A phenylalanine in a loop gives this target site its character: a large, greasy aromatic ring that a binder can cover. It belongs to a CheW-like domain-containing protein from Gammaproteobacteria, and the binder built against it is a minibinder of 73 residues.

Target sequence: MSSQSLDCYIIPSEPKPILLPVECVAEVVAQPVIDKLEKAPAKWMQGHVNWKGQRLPVMSYAGLLGTASDGKERPDPHLVVLNPIPNAARKAYSSLLCFGDIKRVTVEPNLEFGAPPQGGDRRYVEAVIKLGDKEFVVPKLTALSVAFAYF

Starting binder: MSERLRRRWAQLGGRAFFLRYSRNLLLNPDIRRVFDILNEIRDDDDDEEVERKLDEVERLIDRIIREEERRRR

The predicted pose of the binder on its target:
């Protein structure tokens, strides 16, 4: 195999969009119906959704980073259903709530790390990836799995 | 660290990211070690220490690639 590429989703988030390989995502669902928590213990805990007969937790990635705006009227909600971590002890689906258009991009092998996040909660960031003059945050999926366990 | 080393760090990081996800190596121990080392490096670290860490990252990446190519034969 002399050439390879990697398909990724670009998912709106704050302060930077998320870059996530498509194989990490089971489905992108427009206009999800979320059973919101009446009083959430934390901003990142959005509630639950029924997806393919399963009840999945829904989190805000920007909320985990401590970077979410608190605006309530956000257009174009989407649910990004995450596949279980391969070879993990628990094979649980989970999900992220985002607002705005989700795009698909093909990434070539010549990409670079961008500047690491400053002053934020780096526990949930695997890397910052630079594509051209734009930067994207790659979530640390193993850390997200731990956060989902507290739901 | 120097500008040369920062660029090397960025490029090795990109290679590691691509390798990890294009080859489905999310939990591979060597690739996890690569990311641990890359994330230890700070802008204000000494050049000699950064160069030593990046040399180790490059050796680990080369090892992973050799193992992957052997599996395909």

That ring is the target's Phe113. In the starting design, Trp9, Ala10, Phe35 and Leu38 of the binder all packed against it. Nearby, the binder's Phe17 reached a greasy patch formed by the target's Leu6, Leu111, Ile129 and Val138, while acidic Glu112 and Glu126 each paired with a binder arginine.

Every gain, loss or tie described below is a computed estimate, as are the structures; nothing was measured, and whether any of these designs really binds is unknown. Each design altered the baseline, meaning the best version so far, at two positions.

## Phe35 to Asn, Arg72 to Lys

Phe35, in the binder's second helix, packed on the target's Phe113 and Glu126. Arg72, in the third helix, only grazed the target's Met1. Together the changes were predicted to be strongly deleterious, so the baseline stayed as it was. Asn35 formed a hydrogen bond to Glu126 but lost Phe113, and Lys72 had no steady contact. The likely reason is that a small polar side chain cannot replace an aromatic ring against Phe113.

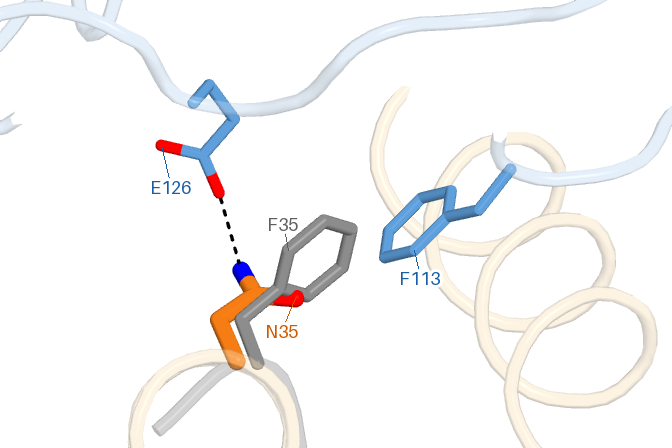
The Phe35 to Asn change, with the old side chain in gray, the new one in orange and the target's Phe113 and Glu126 in blue. Throughout, dashed lines are the polar contacts of just the one model drawn; the text follows the consensus of the predictions, so the two can differ.

## Gly13 to Val, Ser22 to Gly

Both residues sit in the binder's first helix. Gly13 lightly touched the target's Phe113, and Ser22 brushed Gln4 and Leu6. This design was predicted to be strongly deleterious, and the baseline was kept. Val13 did pack on Phe113, yet the neighboring Ala10 lost its backbone hydrogen bond to that same residue, and Gln11 lost Glu112. Valine's extra bulk may have disturbed the close approach of the helix.

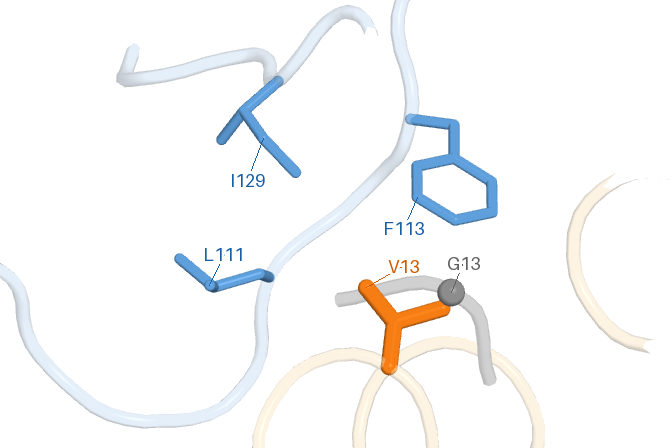
The Gly13 to Val change near the target's Leu111, Phe113 and Ile129.

## Arg7 to Met, Arg20 to Ile

Two first-helix arginines made salt bridges here, Arg7 with the target's Glu112 and Arg20 with its Glu126. Replacing both was predicted to be deleterious, leaving the baseline in place. Met7 barely met Glu112 and Ile20 had no steady contact, although the binder's Arg32 picked up a salt bridge with Glu126. Uncharged side chains cannot pair with acids, which probably explains the loss.

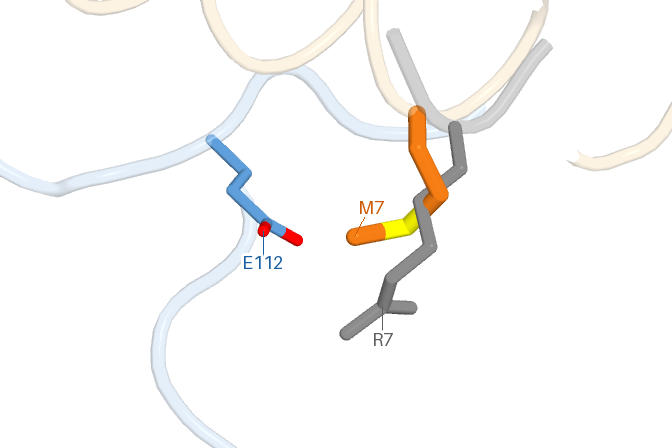
The Arg7 to Met change beside the target's Glu112.

## Arg7 to Tyr, Arg20 to Gln

The same two salt bridges, to the target's Glu112 and Glu126, were at stake, this time with polar replacements. The prediction was again deleterious, and the baseline did not move. Tyr7 and Gln20 each made only slight contact with the old partner, and Arg32 again bridged to Glu126. Polarity without charge was apparently not enough.

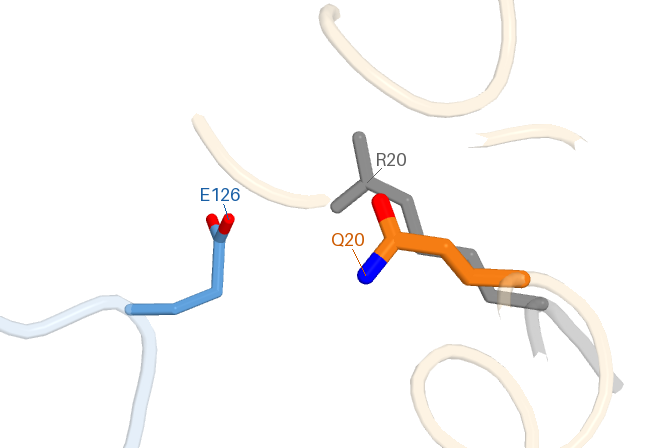
The Arg20 to Gln change beside the target's Glu126.

## Ala10 to Val, Phe17 to Glu

Ala10 held the target's Phe113 through packing and a backbone-to-backbone hydrogen bond. Phe17, further along the same helix, filled the patch of Leu6, Leu111, Ile129 and Val138. Changing both was predicted to be strongly deleterious, so the baseline carried on. The modelled complex was too uncertain to read new contacts from. A negative charge facing a greasy patch is a plausible cause, though the pair was not separated.

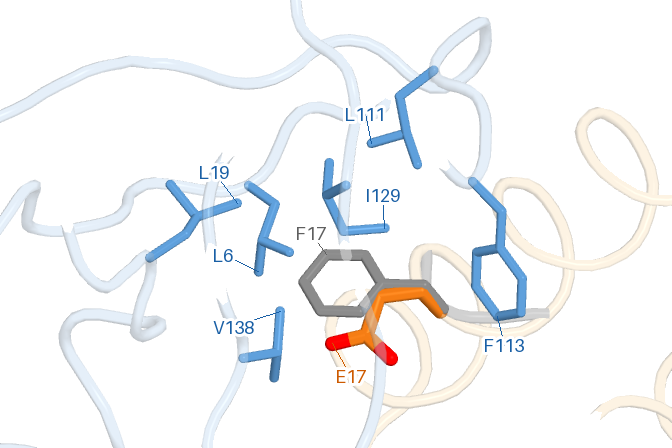
The Phe17 to Glu change laid onto the earlier design's pose, near the target's Leu6, Leu19, Leu111, Phe113, Ile129 and Val138.

## Gly13 to Pro, Phe35 to Tyr

Gly13 lightly touched the target's Phe113, while Phe35 packed on Phe113 and Glu126. A strongly deleterious effect was predicted, and the baseline was retained. No dependable placement emerged, so the contacts explain nothing here. Proline often disrupts a helix, which may have contributed.

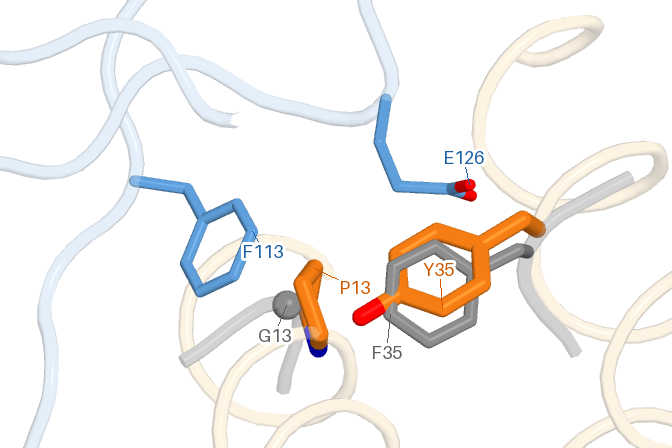
The Phe35 to Tyr and Gly13 to Pro changes near the target's Phe113 and Glu126.

## Tyr21 to Phe, Phe35 to Tyr

Tyr21, in the first helix, packed on the target's Leu6, Pro21 and Cys24; Phe35 again covered Phe113 and Glu126. The pair was predicted to be deleterious, and the baseline stood. Phe21 kept all three of its contacts, but Tyr35 kept only Glu126. The added hydroxyl may suit the greasy surroundings of Phe113 less well, though losing the one on Tyr21 could also have mattered.

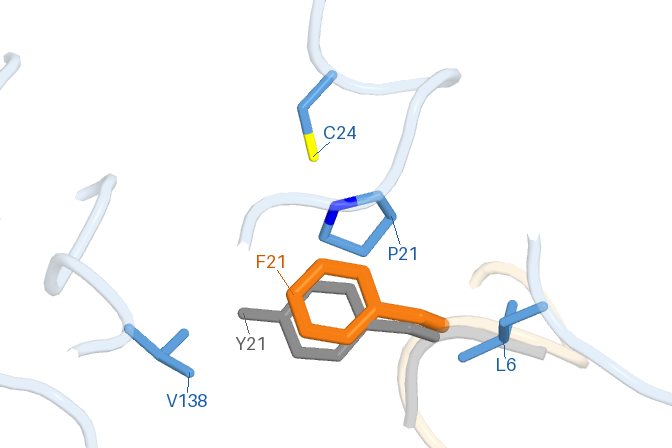
The Tyr21 to Phe change near the target's Leu6, Pro21, Cys24 and Val138.

## Gly14 to Val, Ser22 to His

Gly14 lightly touched the target's Leu111, Glu112 and Phe113 from the first helix, and Ser22 brushed Gln4 and Leu6. Both replacements are larger. The design was predicted to be strongly deleterious, so the baseline remained. With no trustworthy placement, new contacts cannot be described; crowding where the helix meets the target is one possible reason.

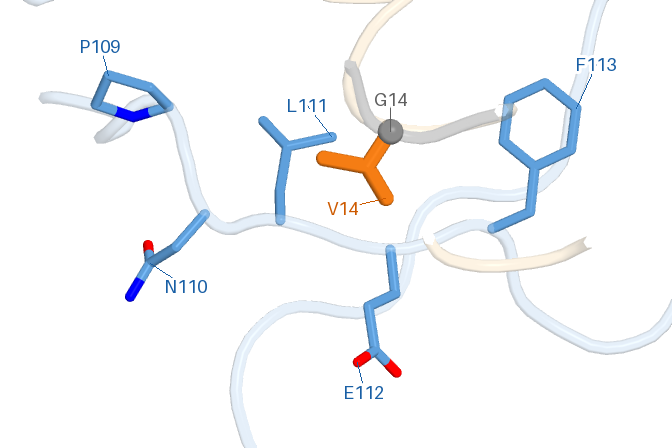
The Gly14 to Val change laid onto the earlier design's pose, near the target's Pro109, Asn110, Leu111, Glu112 and Phe113.

## Arg7 to Lys, Phe17 to His

Arg7 paired with the target's Glu112, and lysine would keep the positive charge. Phe17 packed on Leu6, Leu111, Ile129 and Val138. This combination, too, was predicted to be strongly deleterious, and the baseline was unchanged. The complex could not be placed reliably. Histidine is more polar than phenylalanine, so it may fit that greasy patch poorly.

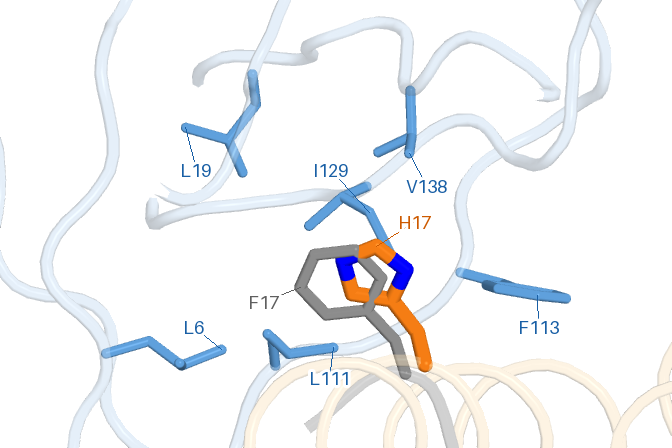
The Phe17 to His change near the target's Leu6, Leu19, Leu111, Phe113, Ile129 and Val138.

## Phe18 to His, Leu27 to His

Phe18, in the first helix, lay across the target's Gln4, Ser5, Leu6, Glu108, Pro109 and Leu111. Leu27, in the loop after that helix, packed on Ile85 and Asn87. The two changes were predicted to be neutral, and the baseline was not replaced. His18 kept Leu6, Pro109 and Leu111 and gained a side-chain hydrogen bond to the backbone of Val107, while His27 moved to Pro86. The new polar contact may have offset the lost packing.

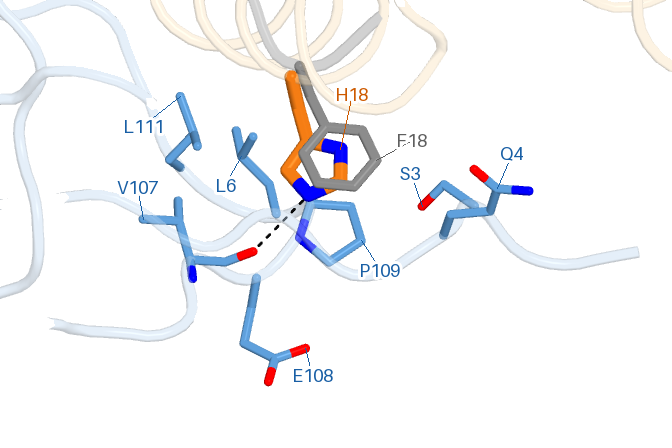
The Phe18 to His change near the target's Ser3, Gln4, Leu6, Val107, Glu108, Pro109 and Leu111.

## Trp9 to Lys, Leu27 to Gly

Trp9, near the start of the first helix, packed on the target's Phe113, Gly114 and Pro116. Leu27 covered Ile85 and Asn87. Losing both side chains was predicted to be strongly deleterious, and the baseline held. No reliable placement was available. Lysine lacks the broad aromatic surface of tryptophan, a likely but untested part of the cause.

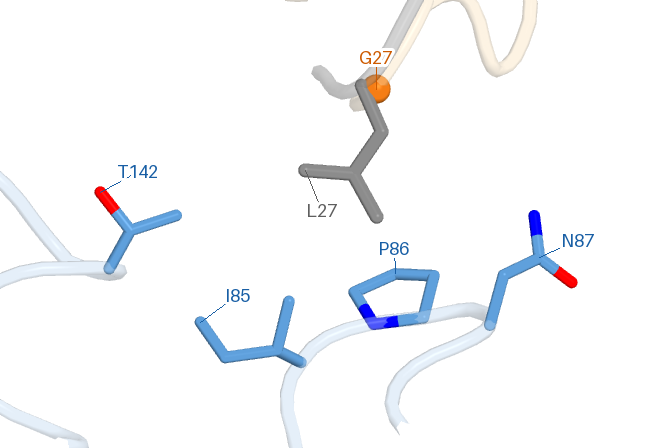
The Leu27 to Gly change laid onto the earlier design's pose, near the target's Ile85, Pro86, Asn87 and Thr142.

## Phe18 to Tyr, Arg20 to Lys

Phe18 still lay across the target's Gln4, Ser5, Leu6, Glu108, Pro109 and Leu111, and Arg20 paired with Glu126. Here the prediction was beneficial, and this design became the new baseline. Tyr18 kept most of the packing and added a side-chain hydrogen bond to the backbone of Gln4; Lys20 kept the salt bridge. An aromatic ring with a polar group seems to suit this mixed surface, but the gain belongs to the pair.

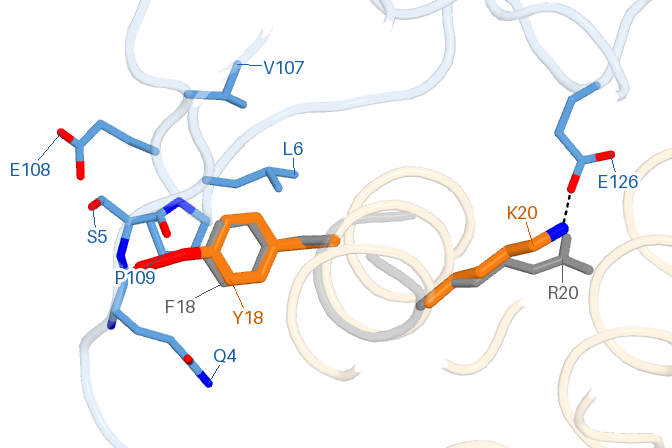
The Phe18 to Tyr and Arg20 to Lys changes near the target's Gln4, Ser5, Leu6, Val107, Glu108, Pro109 and Glu126.

## Gly13 to Ser, Asn39 to Phe

Gly13 lightly touched the target's Phe113, and Asn39, in the second helix, barely met Glu126. Changing them was predicted to be strongly deleterious, so the baseline with Tyr18 and Lys20 stayed. Phe39 gained wide packing on Pro116, Val125, Glu126, Ala127 and Val128, and Ser13 packed on Phe113. But the binder shifted, and Ala10 lost its contacts with Phe113. The new packing probably came at the expense of the original fit.

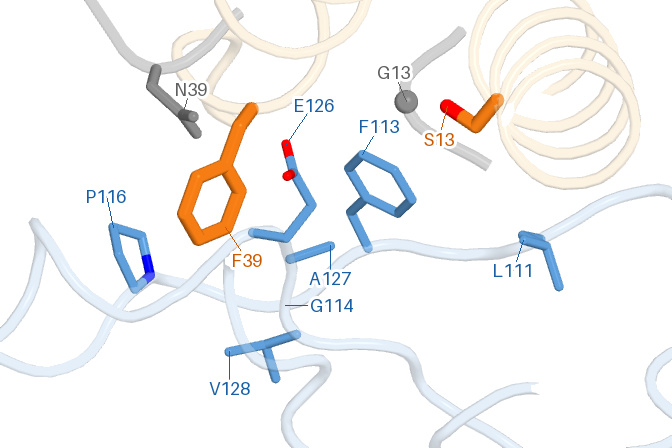
The Asn39 to Phe and Gly13 to Ser changes near the target's Leu111, Phe113, Gly114, Pro116, Glu126, Ala127 and Val128.

## Leu26 to Ser, Leu27 to Glu

These neighbors sit in the loop after the first helix. In the current baseline, Leu26 packed on the target's Pro86, and Leu27 on Pro86 and Asn87. Swapping both for polar residues was predicted to be beneficial, and the result became the baseline. Ser26 and Glu27 still packed on Pro86, the backbone of Ser26 hydrogen-bonded to Asn87, and Tyr21 gained a hydrogen bond to Glu126. Polar side chains appear to be well tolerated at this edge, though neither change was tested alone.

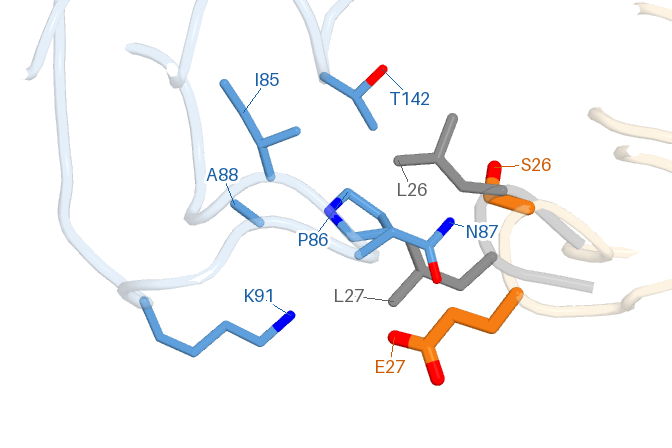
The Leu27 to Glu and Leu26 to Ser changes near the target's Ile85, Pro86, Asn87, Ala88, Lys91 and Thr142.

## Phe17 to Glu, Tyr21 to His

Phe17 now packed on the target's Leu19 as well as Leu6, Leu111, Ile129 and Val138. Tyr21 packed on Leu6 and Pro21 and hydrogen-bonded to Glu126. The changes were predicted to be strongly deleterious, and the baseline survived. The model offered no firm placement. A charged residue in place of Phe17 is again a plausible culprit, without proof that it acted alone.

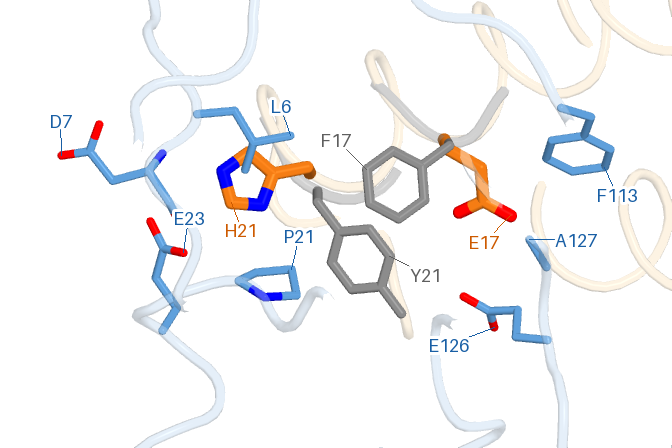
The Phe17 to Glu and Tyr21 to His changes laid onto the earlier design's pose, near the target's Leu6, Asp7, Pro21, Glu23, Phe113, Glu126 and Ala127.

## Ala10 to Leu, Glu27 to Arg

Ala10 packed on the target's Phe113 and shared a backbone hydrogen bond with it; Glu27 packed on Pro86. This pair was predicted to be strongly deleterious, and the baseline was kept. Leu10 preserved both contacts, but Trp9 lost Phe113 and Gly114, and Phe17 lost Leu6. Arg27 came near the target's Lys91, a like charge. Added bulk at one site and repulsion at the other may both have contributed.

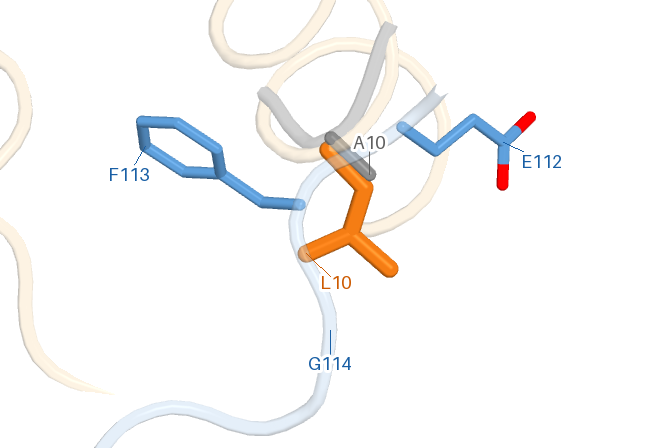
The Ala10 to Leu change near the target's Glu112, Phe113 and Gly114.

## Lys20 to Val, Arg42 to Thr

Lys20 held its salt bridge with the target's Glu126. Arg42, in a loop, packed on the target's Arg122 despite the like charge. Replacing both was predicted to be strongly deleterious, so the baseline was left alone. Neither new side chain made steady contact, and Tyr21 and Ser26 lost their hydrogen bonds to Glu126 and Asn87. Valine has no charge to offer Glu126, which probably accounts for part of the loss.

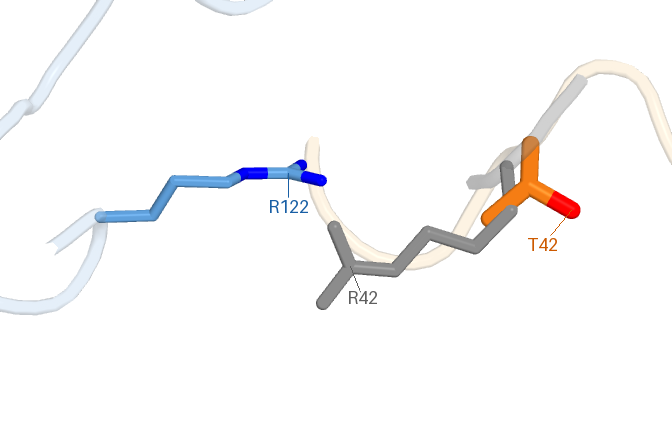
The Arg42 to Thr change beside the target's Arg122.

## The final design

The overall best was the baseline carrying Tyr18, Lys20, Ser26 and Glu27, predicted to be better than the start.

Final binder: MSERLRRRWAQLGGRAFYLKYSRNLSENPDIRRVFDILNEIRDDDDDEEVERKLDEVERLIDRIIREEERRRR

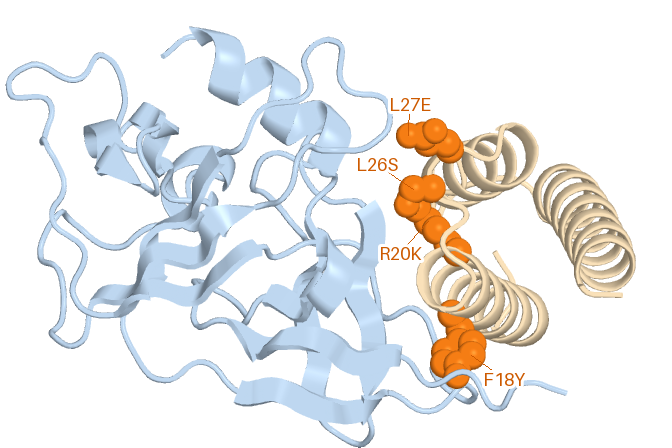
The whole final complex, with the target in pale blue, the binder in pale orange and the side chains that differ from the start as orange spheres.

## What this target wants from a binder

The predictions favor a first helix that lies close to the target's Phe113. Trp9 and Phe35 supply aromatic cover there, and neither asparagine nor tyrosine at position 35 came out ahead. Ala10, Gly13 and Gly14 are best left small: every larger replacement appeared in a losing design, though always beside a second change.

Position 17 calls for a greasy aromatic side chain against Leu6, Leu19, Leu111, Ile129 and Val138; glutamate and histidine both fell in strongly unfavorable pairs. Position 18 is more forgiving. Histidine there was part of a neutral pair and tyrosine part of a beneficial one, so a ring with some polar character looks suitable.

Position 20 should carry a positive charge for Glu126, since arginine and lysine both made the salt bridge while isoleucine, glutamine and valine all sat in losing designs. The case for a charge at position 7 is weaker, because the salt bridge to Glu112 is absent from the final predicted interface.

At the loop edge near Pro86 and Asn87, Ser26 and Glu27 are favored as a pair. An arginine at 27 is best avoided, with Lys91 close by. Above all, new contacts should not be bought by shifting the helix off Phe113.